Antibody Fv design against bovine interleukin-3

The target is interleukin-3 from Bos taurus: APQAKGLPVVTSRTPYSMLMKEIMDDLKKITPSPEGSLNSDEKNFLTKESLLQANLKVFMTFATDTFGSDSKIMKNLKEFQPVLPTATPTEDPIFIENKNLGDFRMKLEEYLVIIRNYLKSKNIWFS

The starting Fv, numbered sequentially along each chain, is the initial template: VH: QLQLQESGPGLVKPSETLTLTCTVSGGSITNYYYAWVWIRQPPGKGLEWIGHINSFGIVRYNPSLKSRVTVSVDTSKNQFSLKLNSVAATDTALYYCARGERGRNGYIIVIWGQGTLVTVSS VL: QSALTQPASVSGSPGQSITISCTGTSSDVRLIDYVSWYQQHPGKAPELMIYKVSSRPSGVSDRFSGSKSGNTASLTISGLQAEDEADYYCSSSVGRSRNVFGGGTKLTVL

In silico complex, binder last:
Amino acid sequence: APQAKGLPVVTSRTPYSMLMKEIMDDLKKITPSPEGSLNSDEKNFLTKESLLQANLKVFMTFATDTFGSDSKIMKNLKEFQPVLPTATPTEDPIFIENKNLGDFRMKLEEYLVIIRNYLKSKNIWFS
Amino acid sequence: QLQLQESGPGLVKPSETLTLTCTVSGGSITNYYYAWVWIRQPPGKGLEWIGHINSFGIVRYNPSLKSRVTVSVDTSKNQFSLKLNSVAATDTALYYCARGERGRNGYIIVIWGQGTLVTVSS
Amino acid sequence: QSALTQPASVSGSPGQSITISCTGTSSDVRLIDYVSWYQQHPGKAPELMIYKVSSRPSGVSDRFSGSKSGNTASLTISGLQAEDEADYYCSSSVGRSRNVFGGGTKLTVL
Repeated sequence: APQAKGLPVVTSRTPYSMLMKEIMDDLKKITPSPEGSLNSDEKNFLTKESLLQANLKVFMTFATDTFGSDSKIMKNLKEFQPVLPTATPTEDPIFIENKNLGDFRMKLEEYLVIIRNYLKSKNIWFS
Repeated sequence: QLQLQESGPGLVKPSETLTLTCTVSGGSITNYYYAWVWIRQPPGKGLEWIGHINSFGIVRYNPSLKSRVTVSVDTSKNQFSLKLNSVAATDTALYYCARGERGRNGYIIVIWGQGTLVTVSS
Repeated sequence: QSALTQPASVSGSPGQSITISCTGTSSDVRLIDYVSWYQQHPGKAPELMIYKVSSRPSGVSDRFSGSKSGNTASLTISGLQAEDEADYYCSSSVGRSRNVFGGGTKLTVL
């Protein structure tokens, strides 16, 4: 298999902690949203395991449209794609207001915490 | 520029299945902000949303039609389709395909096809 | 019984302003916050005129404007012209998932 069974030791790749730090550093360059917090529905959508892959695709689409498909933030986000669940979602993923960088930053920061916790719970987080 | 073109039969007999296809040109069907929509309009009457499928494969249907309708996507052909089972005279309508764009509370229908008239008659 | 109610018809004279209403009839109070408006000439597909209550797509005349008050969204057409004679539909999404249309309003320019 392309990922060995019981593969807790994946060497020679950029650690997930470094990818996440680089994305967070890029997000800090964006002015925070003045309205500053997610409502309970938004938090619920970000935490659903069945939506993790679909939510990532939403963030990647926003990043492509805003920063370009070759941007550092897009390349770093894409590295999480193979390790997230592939199940077809049963509801629409997170909404990000078009061209709203503050909304994007706020939701992506929360999402990154969630995928870190998910990867740790599956014993595949690599630092 | 994006264009949508409906195709399918103009005449269908009662109790049979209506199948329509919408061909998308000038853009990819796989963009994650879009949904692919079917709407109909009986002669002289208003618009009725039939259903849609988004780029994640999630379908939604008008509750009044849900038991008879299927919407699907063929990404290899850049097409999406409507199947309506057990048609009756009341299904006679102009059928539109359309592209919806994601908003905060669902999809906004932005780009419409030309429409294709389907008559249900014996 | 649509979740959105429109008058069946309205009329006005060239140069006047007219308003078409769209009233939510469901307990979903957010329905009116996301209304879109469509213009449909005879034999033609509908065309998006207003979205998100008051936003106008590129290429749509600024004679068309949208607003809301209470549970009612409104489309206003100023400087009424003969070409504005058409059917107008409001639309929104119920529960973030399914679309509904109002019953439509026939605008006659006298």

Every structure, and every gain, loss or tie in affinity, is computed rather than measured.

The first variant makes the heavy-chain swaps Tyr32Glu, Phe56Trp and Ile58Lys. Tyr32 rests on target Lys57, Phe56 on target Ala54, Lys57, Val58 and Pro93, and Ile58 on the target loop from Pro89 to Glu91. Predicted affinity falls sharply. No reliable binding pose emerges, perhaps because two new charges and a larger ring disrupt the packing.

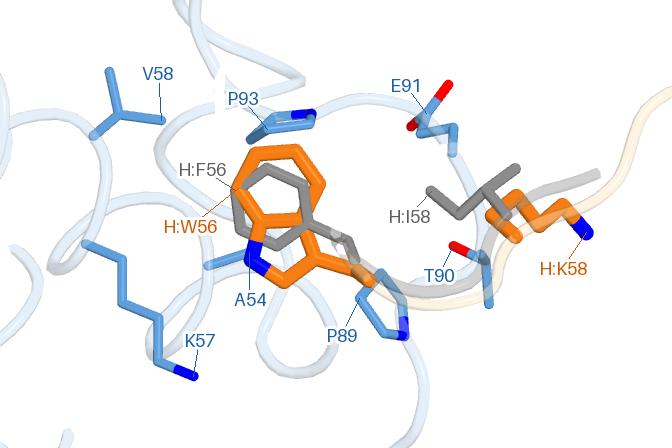
Heavy-chain Phe56Trp and Ile58Lys near target Val58, Pro89 and Pro93, with old side chains gray, new ones orange and target residues blue. Throughout, dashed lines are the polar contacts of just the one model drawn; the text counts only contacts that most of the models share.

The second variant combines heavy-chain Asn54Arg, Ile58Phe, Arg60Tyr and Arg102Tyr. Asn54 hydrogen-bonds to target Asp92, Ile58 lies along the same loop, and Arg60 and Arg102 bond to the target backbone at Thr90 and Pro93, respectively. Predicted affinity falls slightly. All four new residues engage target Asp92, Arg54 through a salt bridge, but the antibody shifts and leaves target Ala54 and Thr61. Those helix losses may offset the loop gains.

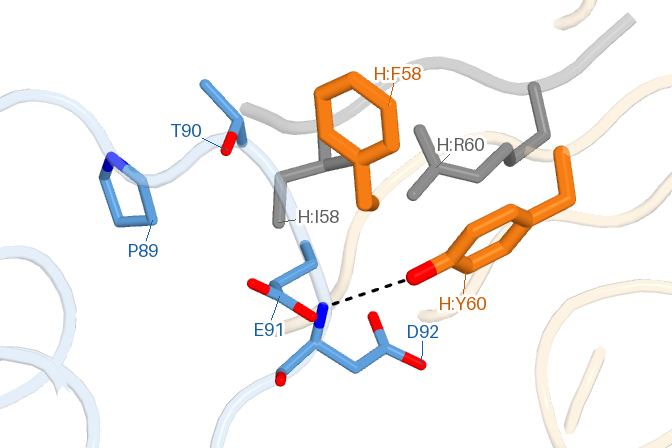
Heavy-chain Ile58Phe and Arg60Tyr beside target Pro89 through Asp92.

Next come heavy-chain Tyr32Trp, Tyr33Ile and Gly103Val with light-chain Arg96Trp. Tyr32 touches target Lys57, Tyr33 target Val58 and Thr61, and Arg96 target Phe45, while Gly103 grazes target Phe95. Modelled affinity falls. In a shifted pose, Trp32 reaches target Val58, Thr61 and Ile96, but neither Ile33 nor Trp96 holds a contact, which probably outweighs that new packing.

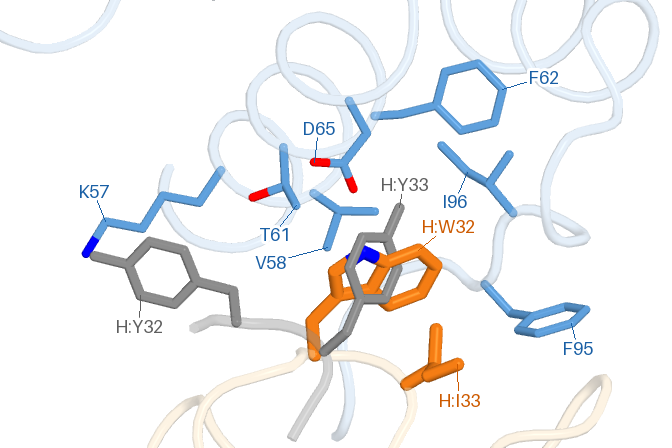
Heavy-chain Tyr32Trp and Tyr33Ile with target Lys57, Val58, Thr61 and Ile96.

The fourth variant joins heavy-chain Phe56Gln and Gly103Val to light-chain Arg96Phe. Phe56 spans the target's helix and Pro93, Gly103 skims target Phe95, and Arg96 meets target Phe45. Predicted affinity holds about level, and the template stays. Gln56 keeps only target Pro93, but Phe96 touches target Phe45 and Asp92, and heavy-chain Arg60 gains a salt bridge to that aspartate, possibly compensating.

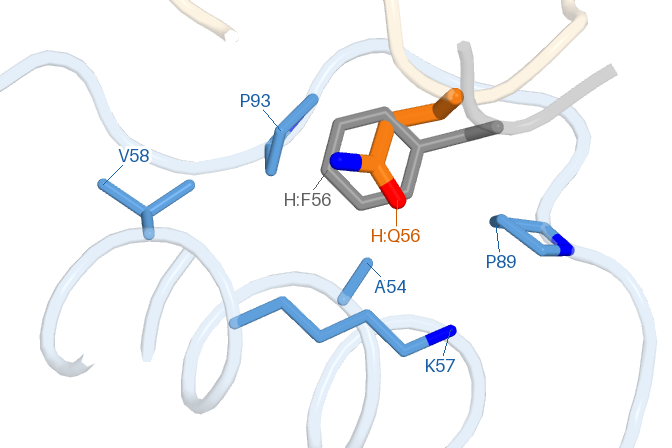
Heavy-chain Phe56Gln with target Ala54, Lys57, Val58 and Pro93.

The fifth carries heavy-chain Tyr32Ile, Arg60Tyr and Arg104Lys. Tyr32 lies against target Lys57, and Arg60 bonds to the backbone of target Thr90. Arg104 touches target Phe95 and pairs with target Glu42, but sits near the like charge of target Lys107. Predicted affinity rises, making this the template. Ile32 settles on target Val58 and Thr61, Tyr60 hydrogen-bonds to both backbone and side chain of target Asp92, and Lys104 keeps only the Phe95 contact. Heavy-chain Tyr33 moves to target Phe95 and Ile96. A better nonpolar fit, new hydrogen bonds and less repulsion could all contribute.

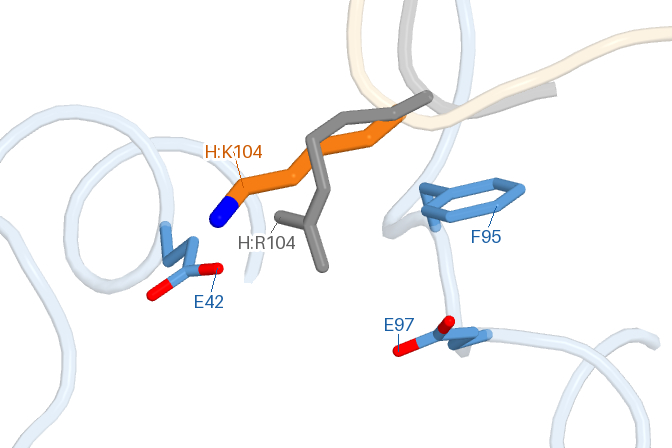
Heavy-chain Arg104Lys with target Glu42, Phe95 and Glu97.

On this template, the sixth variant makes heavy-chain Ile32Arg, Tyr33Leu and Phe56Tyr. Ile32 and Phe56 both cover the target helix at Val58, while Tyr33 touches target Phe95 and bonds to the backbone of target Ile96. Computed affinity falls steeply. The pose moves, leaving Arg32 with only target Thr61, Tyr56 with only target Pro93 and Leu33 with almost nothing. Lost hydrophobic packing on the helix is a likely cause.

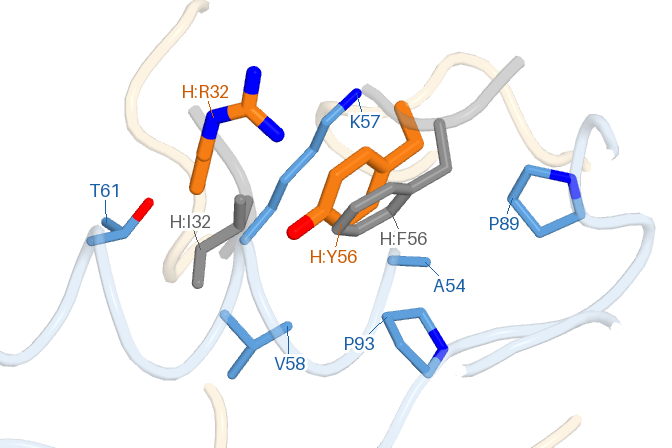
Heavy-chain Phe56Tyr and Ile32Arg with target Ala54, Val58, Thr61 and Pro93.

Heavy-chain Tyr33Arg and Ile58Val follow, with light-chain Ser55Thr and Val94Tyr. Tyr33 contacts target Phe95 and Ile96, Ile58 contacts target Pro89 and Glu91, and neither light-chain residue has a lasting contact. Predicted affinity rises, and all four swaps enter the template. Arg33 forms a salt bridge with target Asp65, and the smaller Val58 adds target Thr90, while the light-chain pair stays unengaged. Matching the helix's acidic residue is a plausible reason, though no swap is tested alone.

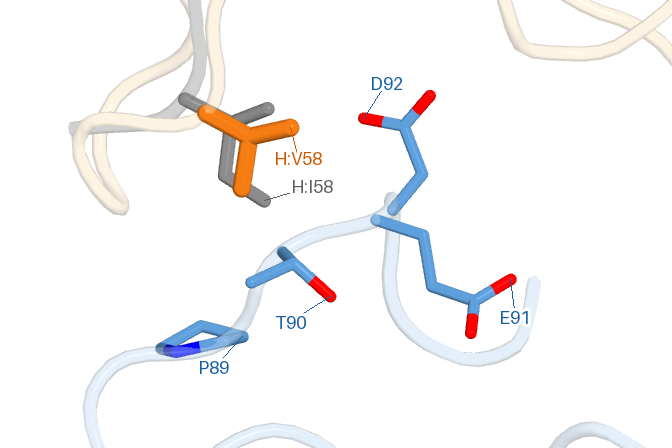
Heavy-chain Ile58Val beside target Pro89 through Asp92.

The eighth variant has heavy-chain Ile32Trp, Tyr60His, Gly103Phe and Tyr107Ser. Ile32 now covers target Lys57, Val58 and Thr61, both tyrosines hydrogen-bond to target Asp92, and Gly103 brushes target Phe95. The result is a large fall in predicted affinity. Trp32 still packs against the helix and Phe103 adds little, but the shorter His60 and Ser107 lose their bonds. Releasing target Asp92 at both positions may be the main cost.

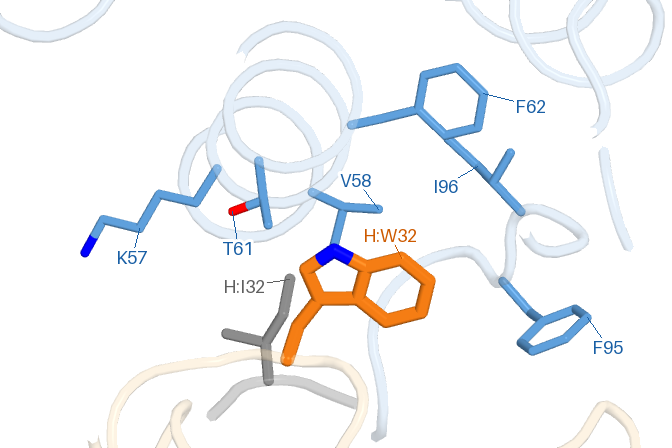
Heavy-chain Ile32Trp with target Lys57, Val58, Thr61 and Phe95.

The ninth introduces heavy-chain Ser55Gly, Val59Ile and Ile109Thr with light-chain Gly95Asn, all at positions lacking stable target contact. Predicted affinity rises slightly, so the swaps are carried forward. The new residues do not engage the target either. Elsewhere, heavy-chain Phe56 trades target Lys57 for Val58, heavy-chain Arg102 gains a bond to the backbone of target Ile94, and heavy-chain Tyr107 loses its hold on target Asp92. These mixed changes do not clearly explain the gain.

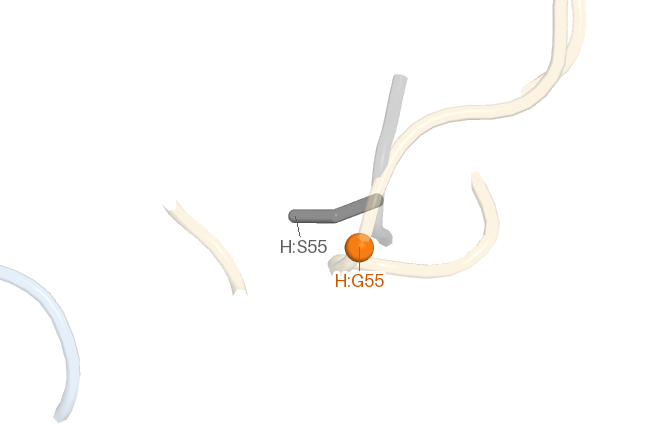
Heavy-chain Ser55Gly, with no target residue near enough to draw.

The tenth variant combines heavy-chain Arg33Tyr, Gly100Ala and Gly103Arg with light-chain Asn95Gly. Of the old residues, only Arg33 has a firm contact, its salt bridge to target Asp65. Modelled affinity falls. Tyr33 merely grazes that aspartate and its surroundings, Arg103 hardly reaches target Phe95, and the other two stay unengaged. The missing bridge probably matters, although light-chain Arg96 also leaves target Phe45.

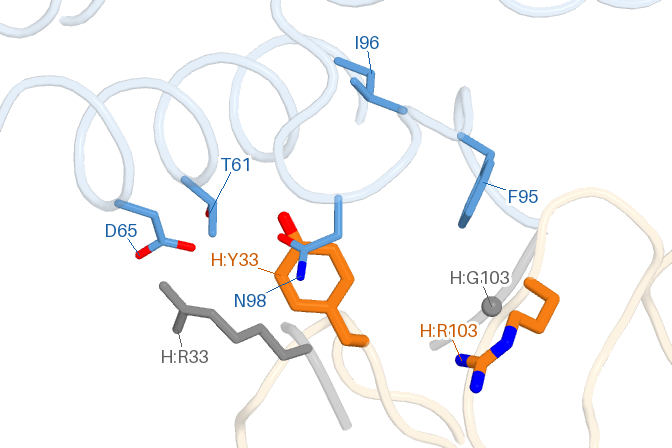
Heavy-chain Arg33Tyr and Gly103Arg with target Thr61, Asp65 and Phe95.

Heavy-chain Ile32Glu, Phe56Val and Arg102Asn come next, with light-chain Arg96Met. Ile32 and Phe56 sit on the target helix. Both arginines bond to the target loop's backbone, with Arg102 also against target Phe95 and Arg96 against target Phe45. Predicted affinity falls a long way, and the antibody cannot be placed with confidence. Helix packing and loop hydrogen bonding are probably weakened together.

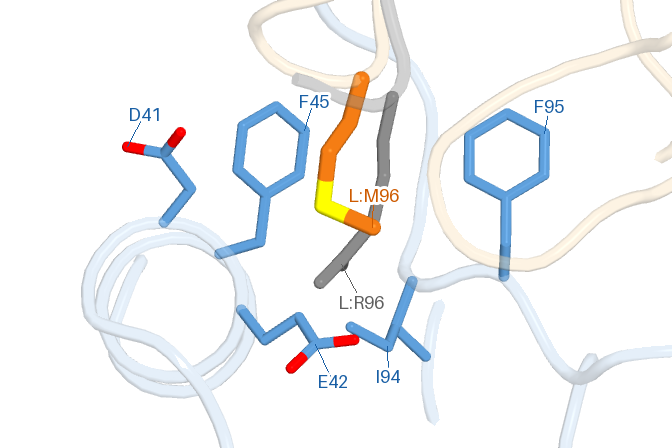
Light-chain Arg96Met near target Glu42, Phe45 and Ile94, with the old binder laid onto the new pose.

The twelfth variant makes heavy-chain Ile32Lys, Asn54Tyr, Phe56Ile and Lys104Leu. Ile32 and Phe56 share target Val58, Asn54 bonds to target Asp92, and Lys104 leans on target Phe95. Computed affinity falls heavily. Without a dependable pose the cause is uncertain, but a charge on the helix's nonpolar patch and a bulky ring beside the aspartate may both fit poorly.

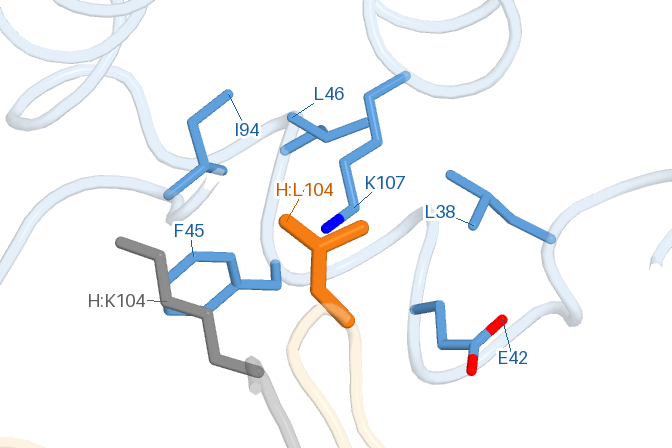
Heavy-chain Lys104Leu near target Glu42, Phe45 and Lys107, with the old binder laid onto the new pose.

The thirteenth carries heavy-chain Arg33Asn, Tyr60Arg, Lys104Ala and Tyr107Asp. Arg33 pairs with target Asp65, Lys104 touches target Phe95, and Tyr60 bonds to the backbone of target Asp92, a residue Tyr107 only skims. There is a steep fall in predicted affinity. Asn33 loses the bridge, Arg60 returns to the backbone of target Thr90, Ala104 retains its contact and Asp107 has none. A less positive binder may suit this acidic site poorly.

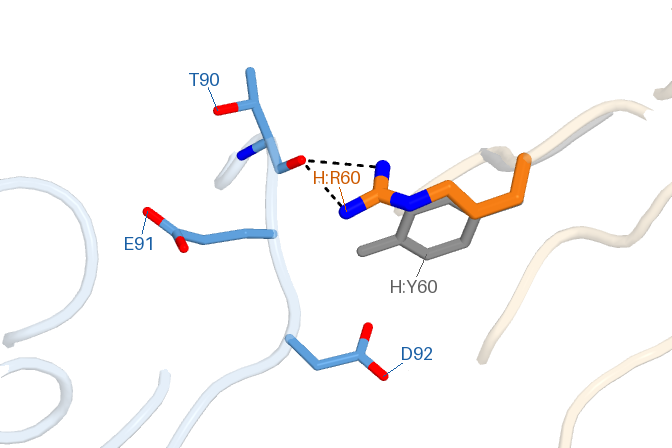
Heavy-chain Tyr60Arg with target Thr90, Glu91 and Asp92.

The fourteenth variant has heavy-chain Ile32Val, Arg33Tyr, Gly103Tyr and Lys104Arg. Ile32 covers target Lys57, Val58 and Thr61, Arg33 pairs with target Asp65, and Lys104 touches target Phe95, which Gly103 grazes. Predicted affinity falls sharply. Val32 and Tyr33 reach only target Thr61, while Tyr103 and Arg104 add no contacts. Thinner helix packing likely compounds the loss of the salt bridge.

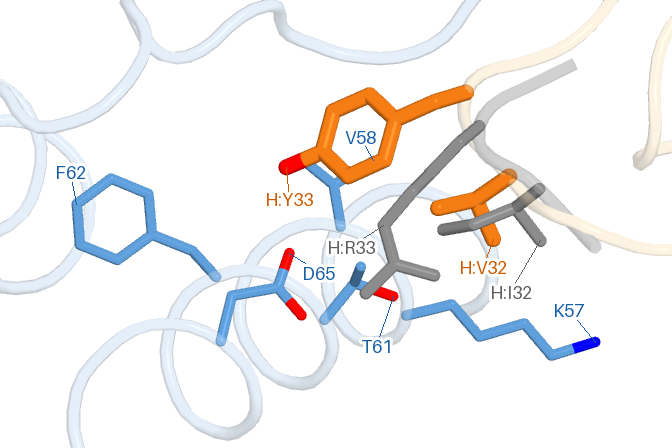
Heavy-chain Ile32Val and Arg33Tyr with target Lys57, Val58, Thr61 and Asp65.

The best design is the ninth variant, with predicted affinity far above the start and an interface modelled with moderate confidence: VH: QLQLQESGPGLVKPSETLTLTCTVSGGSITNIRYAWVWIRQPPGKGLEWIGHINGFGVIYYNPSLKSRVTVSVDTSKNQFSLKLNSVAATDTALYYCARGERGKNGYITVIWGQGTLVTVSS VL: QSALTQPASVSGSPGQSITISCTGTSSDVRLIDYVSWYQQHPGKAPELMIYKVSTRPSGVSDRFSGSKSGNTASLTISGLQAEDEADYYCSSSYNRSRNVFGGGTKLTVL

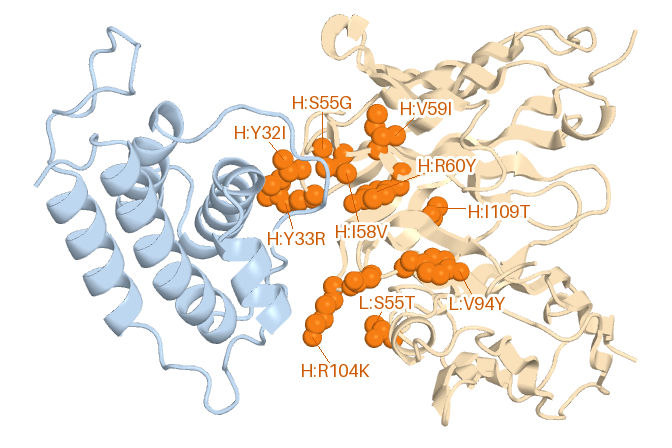
The final complex, with the target pale blue, the binder pale orange and side chains that differ from the start as orange spheres.

The predictions favor a binder that holds both the target helix from Ala54 to Asp65 and the target loop from Pro89 to Phe95. Because swaps come in groups, each positional preference is an inference. On the helix, the favored heavy-chain residues are an aliphatic Ile32 over target Val58 and Thr61, a long, positive Arg33 for target Asp65, and an aromatic Phe56 reaching across to target Pro93, although glutamine at 56 is tolerated in one combination.

Along the loop, the predictions favor a compact, nonpolar heavy-chain Val58, hydrogen bonds from heavy-chain Asn54 and Tyr60 to target Asp92, and heavy-chain Lys104 against target Phe95. Heavy-chain Arg102 and light-chain Arg96 donate hydrogen bonds to the loop backbone while lying against target Phe95 and Phe45, respectively. In the heavy chain, the predictions disfavor charge or tryptophan at 32, giving up Arg33, and shortening 60 and 107 together, while extra bulk at 103 gains no firm contact.